The target is a YwqK family antitoxin of a toxin-antitoxin system, from unclassified Bacteroidota.

Target sequence: MKTISQLFPVALMTLFFIGCGPELKKNYWENGNTRSILEYKGEMLNGTATWYFENGNKEQEVTYLNNELNGPMIRWYSNGMVETTTIYVLGNLEGKALTYNEKGRLISEENYLRDTLNGSFAIWYDDGTYKIKGQYDMGLFNGQWTYYDVLGSIIGVGNYVKGTGMQKAWWPNGKLKREIPYVNNLKEGVERWFDENGDLENTVYYRDGTRIENPE

Starting nanobody, numbered sequentially along the chain: EVQLVESGGGVVQPGGSLRLSCAASGFSVGFYIMHWVRQAPGKGPEWVSSINEGIGTTLYADSVKGRFTISRDNSKNTLYLQMNSLRPEDTALYYCARTNHPIVTEIDYALLIEYSSQGTLVTVSS

Predicted complex (target, then binder):
């Protein structure tokens, strides 16, 4: 179970609002500005929990149901722009998790099923062109993964079936730069790196993701 | 503005210790997965250690396990790496990094680094 309230203990005494509504616990920065507002029902986090930057802008807001993350989570930059949106269902990441740069442009997309990466995965450069595009099958690399340079040219690919396959990358001159074999998301076998002239530069051996000595 | 500023590097004899610090501004370190990465001369980046958001589960590369300890102080918004029993092969430029992913995966860390510090040199030699 992930509880955000335990990440940022506050030094100030918690203030309770007595009445018919939810119980709020507030904490403050040394400058007197609100640092956090945590909504409780009895002893349990229930409702929104909001943290603030010293300048008064929101930093993070999550939704709890009886101490479990349940609903949206939003993070902001100090300039007020949204940085990250995610969704929790009873403590688990579910669905689409999006990240933006400080100018509001989408820079990453992840998809989750029960805390596990599942479905499309994308990273973009700040200008909106792809940097990485791929997908997961329950945490395992799956299908084609494509890597791009800043001009939109493909500089690498990975081809996987449930975490098993090969990643290759190329220099701008078209010569092979690297090849990395995988089994079940772990490096397995011989990873090779080549210089820009096509000459083998480095060889690394793996078994179950662990670097091993040359097996001969 | 998100910034990471590291300190604590230097020259130390084999078997010695150093403590690296990484001060963060523009975000709260406990909300993100934080990393230490090192780059030896003429080598590519090597992941060293991570500390997850929330309760702060820690992970270490096999090469440093038992010798290095990652930690953070949320009240000072600072990440630390305590390095003990240093060896000549630990000589590298060390930097801290934040990734844009809430859960660390087995993917290439260099491709996922969102923000990093500039680095502090650790030299282990007699």
């Amino acid at each position: 179970m992930k509880t955000i309230s335990q990440l940022f203990p506050v030094a100030l005494m918690t203030l309770f609002f007595i009445g018919c509504g939810p119980e709020l616990k507030k904490n403050y920065w040394e400058n007197g500005n609100t640092r956090s507002i945590l909504e409780y029902k009895g002893e349990m986090l229930n409702g929104t929990a909001t943290w603030y930057f010293e300048n008064g802008n929101k930093e993070q807001e999550v939704t709890y149901l009886n101490n479990e993350l349940n609903g949206p989570m939003i993070r902001w930059y100090s300039n007020g722009m949204v940085e990250t949106t995610t969704i929790y269902v009873l403590g688990n990441l579910e669905g689409k998790a999006l990240t933006y740069n400080e100018k509001g442009r989408l820079i990453s997309e992840e998809n989750y099923l029960r805390d596990t990466l599942n479905g499309s995965f994308a990273i973009w450069y700040d200008d909106g062109t792809y940097k990485i595009k791929g997908q997961y099958d329950m945490g395992l690399f799956n299908g084609q993964w494509t890597y791009y340079d800043v001009l939109g040219s493909i500089i690498g690919v990975g081809n996987y079936v449930k975490g098993t396959g090969m990643q290759k990358a190329w220099w701008p001159n078209g010569k092979l730069k690297r090849e990395i074999p995988y089994v079940n998301n772990l490096k397995e076998g011989v990873e090779r790196w080549f210089d820009e002239n096509g000459d083998l530069e480095n060889t690394v051996y793996y078994r179950d993701g662990t670097r091993i000595e040359n097996p001969e | 503005e998100v910034q990471l500023v590291e300190s604590g590097g230097g020259v130390v004899q084999p078997g010695g210790s150093l403590r690296l610090s990484c001060a963060a501004s523009g975000f709260s370190v406990g909300f993100y997965i934080m990393h230490w990465v090192r780059q030896a001369p003429g080598k590519g980046p090597e992941w060293v250690s991570s500390i997850n958001e929330g309760i702060g589960t820690t992970l270490y590369a096999d090469s440093v396990k038992g010798r290095f300890t990652i930690s953070r102080d949320n009240s000072k918004n600072t990440l630390y790496l305590q390095m003990n029993s240093l060896r000549p092969e630990d000589t590298a430029l060390y930097y801290c990094a934040r990734t844009n992913h809430p859960i660390v995966t087995e993917i290439d860390y260099a491709l996922l680094i969102e923000y990093s510090s500039q680095g502090t040199l650790v030299t282990v030699s007699s």

All structures and binding changes described here are computational predictions, not experimental observations.

## Variant 1: Phe31 to Lys

Binder Phe31 rests against target Ile4, Phe8, Trp51, Glu59 and Gln60, and its backbone hydrogen-bonds to target Arg75. Swapping it for Lys is predicted to hurt binding badly, and no reliable bound structure emerges. A flexible, charged chain is probably a poor substitute for a flat ring beside the target's aromatic residues. The starting sequence remains the working design.

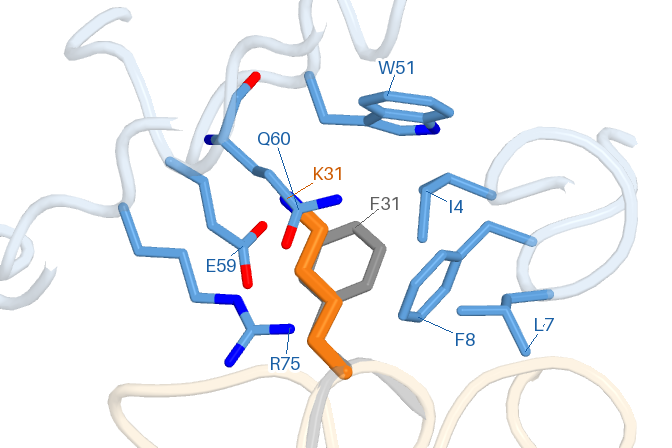
Phe31 to Lys overlaid on the earlier pose, with the old side chain gray, the new one orange, and target residues including Phe8, Trp51 and Glu59 blue. Here and below, any dashes link polar atoms that lie close in one sampled model; a bond that most other predictions lack is treated as absent in the text.

## Variant 2: Tyr32 to Glu and Leu111 to Arg

Binder Tyr32 lies against target Arg75 and Glu83, hydrogen-bonding to the latter, while binder Leu111 contacts target Ile132 and Tyr147. Relative to the working design, the pair is predicted to strongly disfavor complex formation, and it is dropped.

The binder cannot be placed with confidence. Glu32 may repel target Glu83, and Arg111 may push a charge into a hydrophobic patch, but we cannot separate their effects.

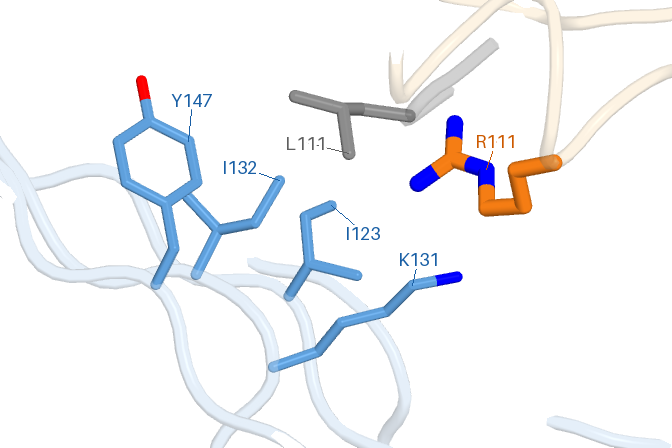
Leu111 to Arg overlaid on the earlier pose, with target Ile123, Lys131, Ile132 and Tyr147.

## Variant 3: Ser28 to Thr

Binder Ser28 hydrogen-bonds to target Glu59 through both backbone and side chain. The computed verdict on Thr is that it stabilizes binding, so it enters the working design.

Thr28 keeps a hydroxyl and makes the same bonds, so the contacts do not explain the gain. Its branched side chain may hold the bonding geometry more steadily.

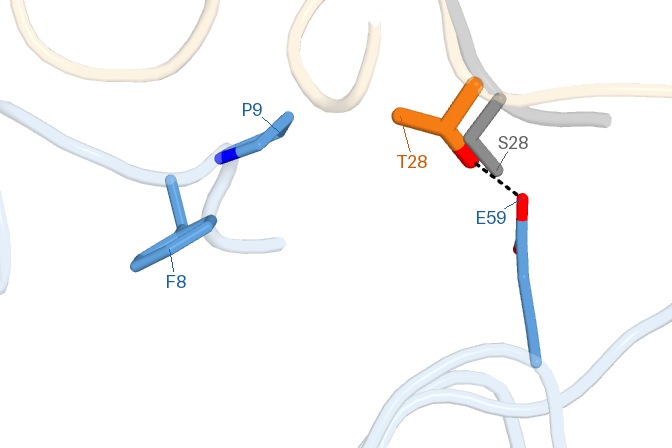
Ser28 to Thr, with target Phe8, Pro9 and Glu59.

## Variant 4: Gly30 to Phe and Ile55 to Glu

Binder Gly30 has no lasting contact with the target, and binder Ile55 leans on target Leu7. The prediction marks this pair as probably neutral, and the working design stays as it is.

The binder shifts position, and neither new residue settles against the target. The Leu7 contact appears dispensable, although one swap could be masking the other.

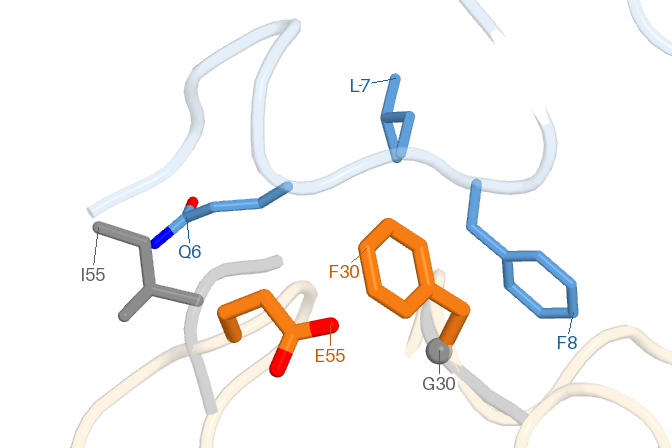
Gly30 to Phe and Ile55 to Glu, with the old binder overlaid on the new pose near target Gln6, Leu7 and Phe8.

## Variant 5: Phe31 to Val

In the working design, Phe31 sits against target Phe8, Trp51, Glu59 and Gln60, with its backbone bonded to Arg75. Against that reference, predicted binding with Val is far worse, so Phe stays.

No dependable pose is found. Since Val is nonpolar too, hydrophobicity alone seems insufficient, and the site probably needs the reach and broad face of a ring.

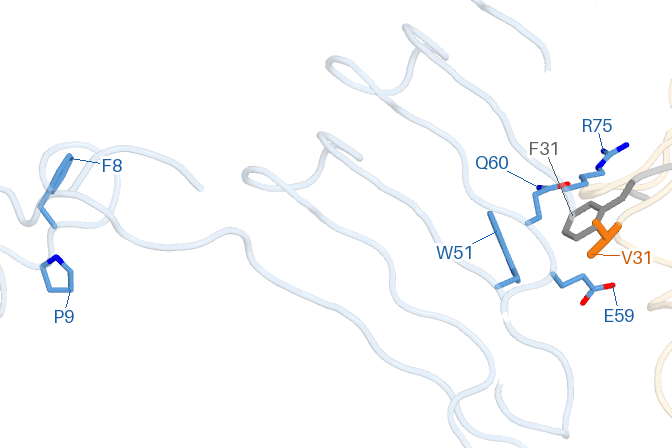
Phe31 to Val, with target Phe8, Trp51, Glu59, Gln60 and Arg75.

## Variant 6: Ile55 to Ala

This swap shortens binder Ile55, which touches target Leu7. It seems to do little to predicted binding and is not kept.

Ala55 makes no persistent contact, and binder Ile107 also loses its contact with target Phe141. With position 55 changed alone, we have firmer grounds to infer that packing on Leu7 adds little.

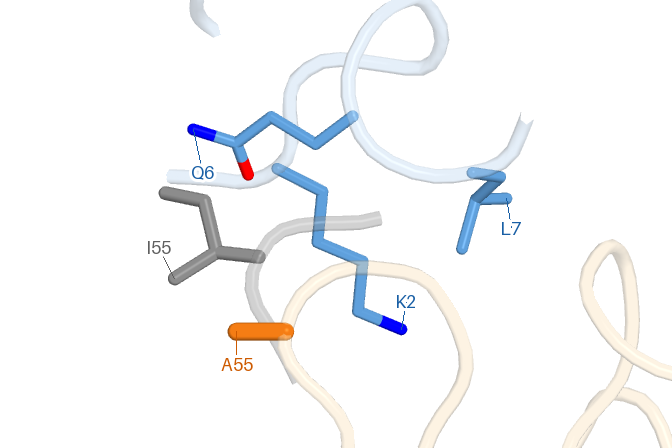
Ile55 to Ala, with target Lys2, Gln6 and Leu7.

## Variant 7: Ile103 to Arg

Binder Ile103 has no steady partner on the target. Compared with the working design, Arg here is predicted to strongly favor complex formation, and it is carried forward alongside Thr28.

Arg103 lies along target Leu93, Tyr112 and Leu117 and forms a salt bridge with Asp115. Both parts of arginine probably matter: the long hydrocarbon stem covers nonpolar surface, while the charged tip reaches an acid that Ile cannot pair with.

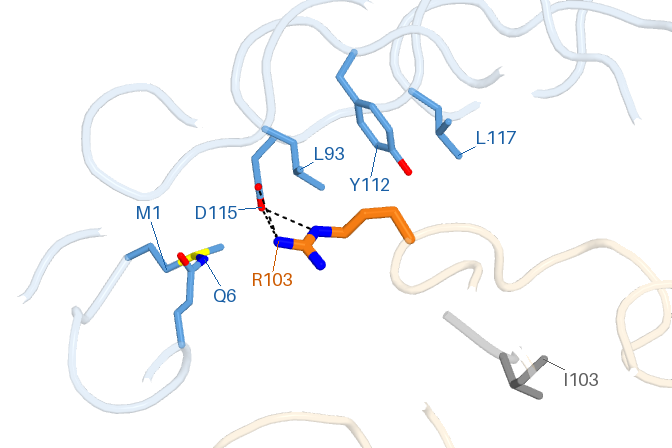
Ile103 to Arg, with the old binder overlaid on the new pose near target Leu93, Tyr112, Asp115 and Leu117.

## Variant 8: Glu106 to Gly and Tyr109 to Leu

Binder Glu106 contacts target Phe141 and Asn185, hydrogen-bonding to the latter, while binder Tyr109 has no regular contact. The verdict for the pair is a predicted stabilization of binding, and both swaps join the working design.

Gly106 only grazes target Phe141 and Tyr182, and Leu109 remains unengaged, so new contacts do not account for the improvement. Gly might relax the loop or remove an awkward charge beside Phe141, but neither swap can be credited alone.

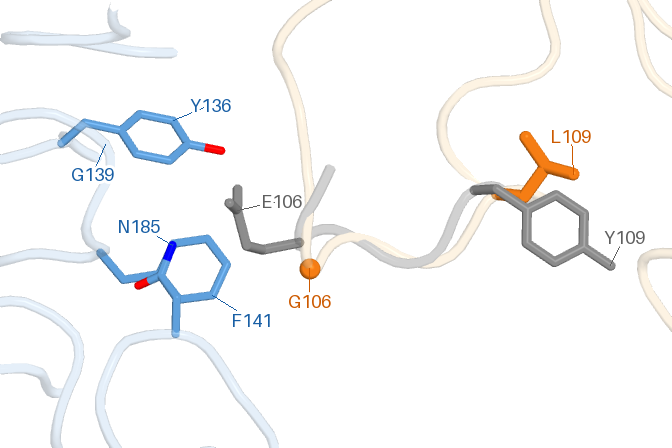
Glu106 to Gly and Tyr109 to Leu, with target Tyr136, Gly139, Phe141 and Asn185.

## Variant 9: Phe27 to Asp

Binder Phe27 only brushes target Phe53 and Glu59. With Asp in its place, the variant is expected to be a much worse binder and is set aside.

Its bound arrangement is uncertain, and such light contacts hardly explain the loss. Phe27 may support the binder's own loop, positioning Thr28, Phe31 and Tyr32 in a way that a small acid cannot.

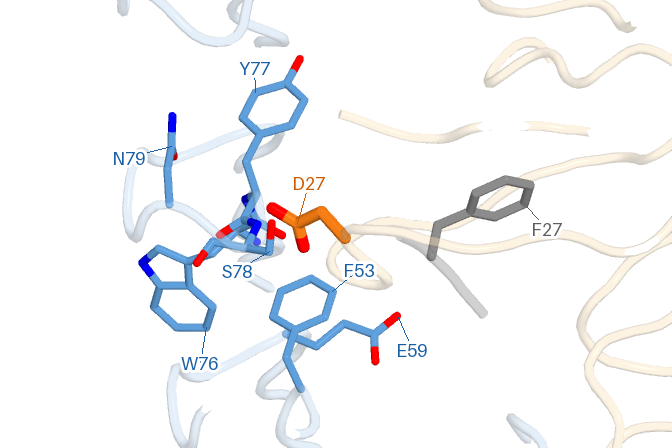
Phe27 to Asp overlaid on the earlier pose, with target Phe53, Glu59, Tyr77 and Ser78.

## Variant 10: Ile55 to Gly

In the current working design, Ile55 no longer touches the target consistently. Against this reference, Gly is computed to be about equivalent, and Ile stays.

Gly55 finds no partner either. Removing the whole side chain at no evident cost suggests that this position bears little of the interface.

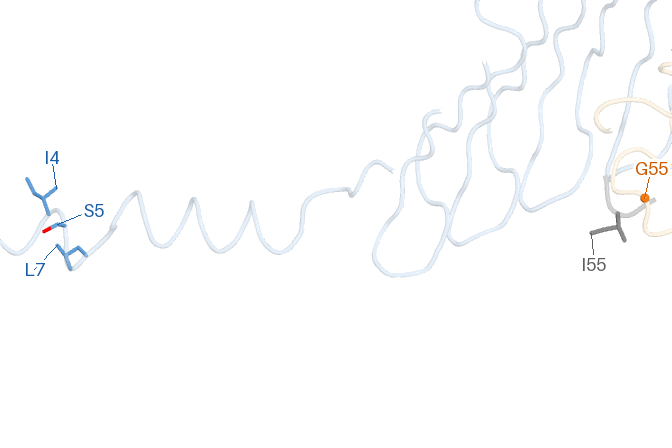
Ile55 to Gly, with target Ile4, Ser5 and Leu7.

## Variant 11: Gly30 to Phe

Binder Gly30, still without a stable contact, is now swapped alone. The change seems to make no real difference to modelled binding and is not adopted.

Phe30 does settle against target Leu7. That residue lies near the target's N-terminus, which may be too mobile to reward extra packing.

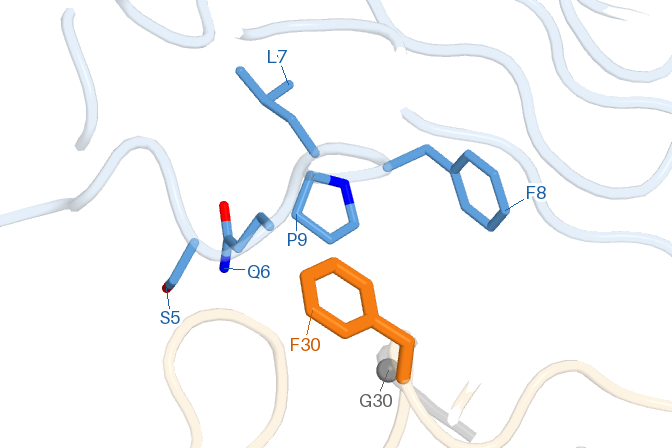
Gly30 to Phe, with target Gln6, Leu7 and Phe8.

## Variant 12: Phe31 to Glu

Binder Phe31 now contacts target Trp51, Glu59 and Gln60 and retains its backbone bond to Arg75. Relative to the working design, Glu is predicted to disfavor complex formation heavily, so Phe is retained.

No trustworthy complex results. Repulsion from target Glu59 could contribute, but loss of the aromatic ring is the explanation that fits Lys, Val and Glu alike.

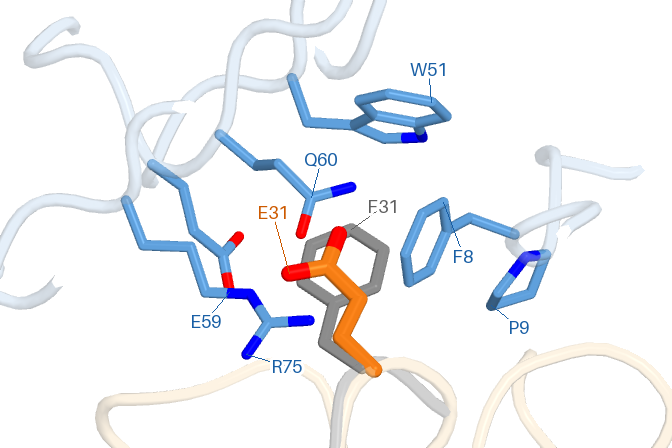
Phe31 to Glu overlaid on the earlier pose, with target Trp51, Glu59, Gln60 and Arg75.

## Variant 13: Gly30 to Phe and Ile55 to Gly

Neither Gly30 nor Ile55 of the binder holds on to the target in the working design. The computed verdict on swapping both is neutral, and the pair is left out.

Neither replacement makes a lasting contact, so the Leu7 packing seen with Phe30 alone is absent. The result agrees with the single swaps and suggests that both positions are peripheral.

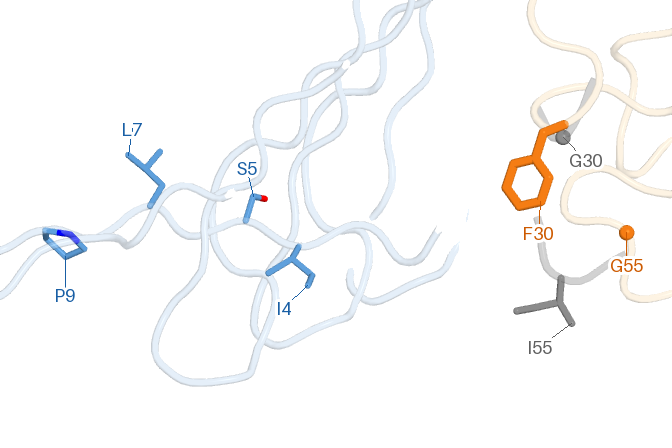
Gly30 to Phe and Ile55 to Gly, with target Ile4, Ser5, Leu7 and Pro9.

## Variant 14: Gly26 to Met and Arg98 to His

Binder Gly26 lightly touches target Phe53, and binder Arg98 forms a salt bridge with target Glu83. This variant is predicted to be a far poorer binder and is discarded.

Met26 skims target Ser78, His98 has no steady contact, and the pose moves. Binder Asp62 gains a hydrogen bond to target Thr210, but binder Thr28, Val104 and Leu111 lose their respective contacts with target Arg35, Phe121 and Lys131. Shorter and mostly uncharged, His probably cannot replace Arg opposite Glu83, though Met26 may share responsibility.

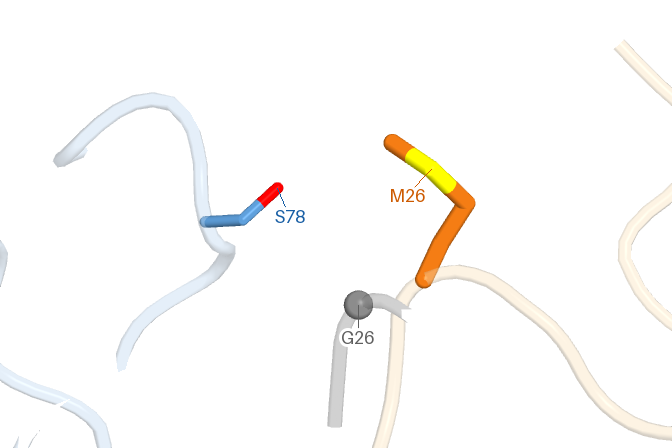
Gly26 to Met, with target Ser78.

## What the target wants

The best design of the series carries Ser28 to Thr, Ile103 to Arg, Glu106 to Gly and Tyr109 to Leu. It is predicted to bind far better than the start, with a confidently modelled interface.

Final sequence: EVQLVESGGGVVQPGGSLRLSCAASGFTVGFYIMHWVRQAPGKGPEWVSSINEGIGTTLYADSVKGRFTISRDNSKNTLYLQMNSLRPEDTALYYCARTNHPRVTGIDLALLIEYSSQGTLVTVSS

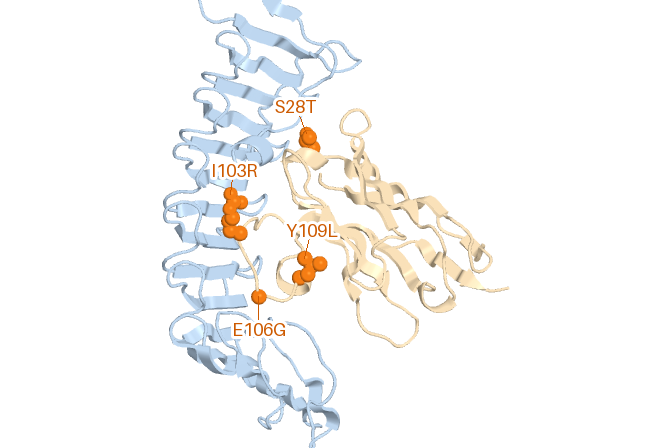
The whole final complex, with the target pale blue, the binder pale orange, and side chains that differ from the start as orange spheres.

In the binder's first loop, the predictions favor an aromatic ring at 31 against target Trp51, Thr over Ser at 28 beside Glu59, and Phe at 27, possibly as internal support. At binder position 103 they favor a long, positive side chain that crosses target Leu93, Tyr112 and Leu117 to reach Asp115. Binder Gly106 and Leu109 are favored as a pair.

Paired swaps argue, less directly, for keeping binder Tyr32 and Arg98 as hydrogen-bonding and positive partners of target Glu83, and a hydrophobic Leu111 against target Ile132 and Tyr147. The final model also has binder Asn100 bonding to target Arg75 and Thr84, His101 bonding to target Glu110, and Val104 and Ile107 covering nonpolar surface around target Phe121, though no variant tests these.

Binder positions 30 and 55 tolerate the swaps tried without rewarding them. The predictions advise against small or charged residues at 31 and an acid at 27, and, more tentatively, against an acid at 32, a positive charge at 111, or giving up the salt bridge at 98.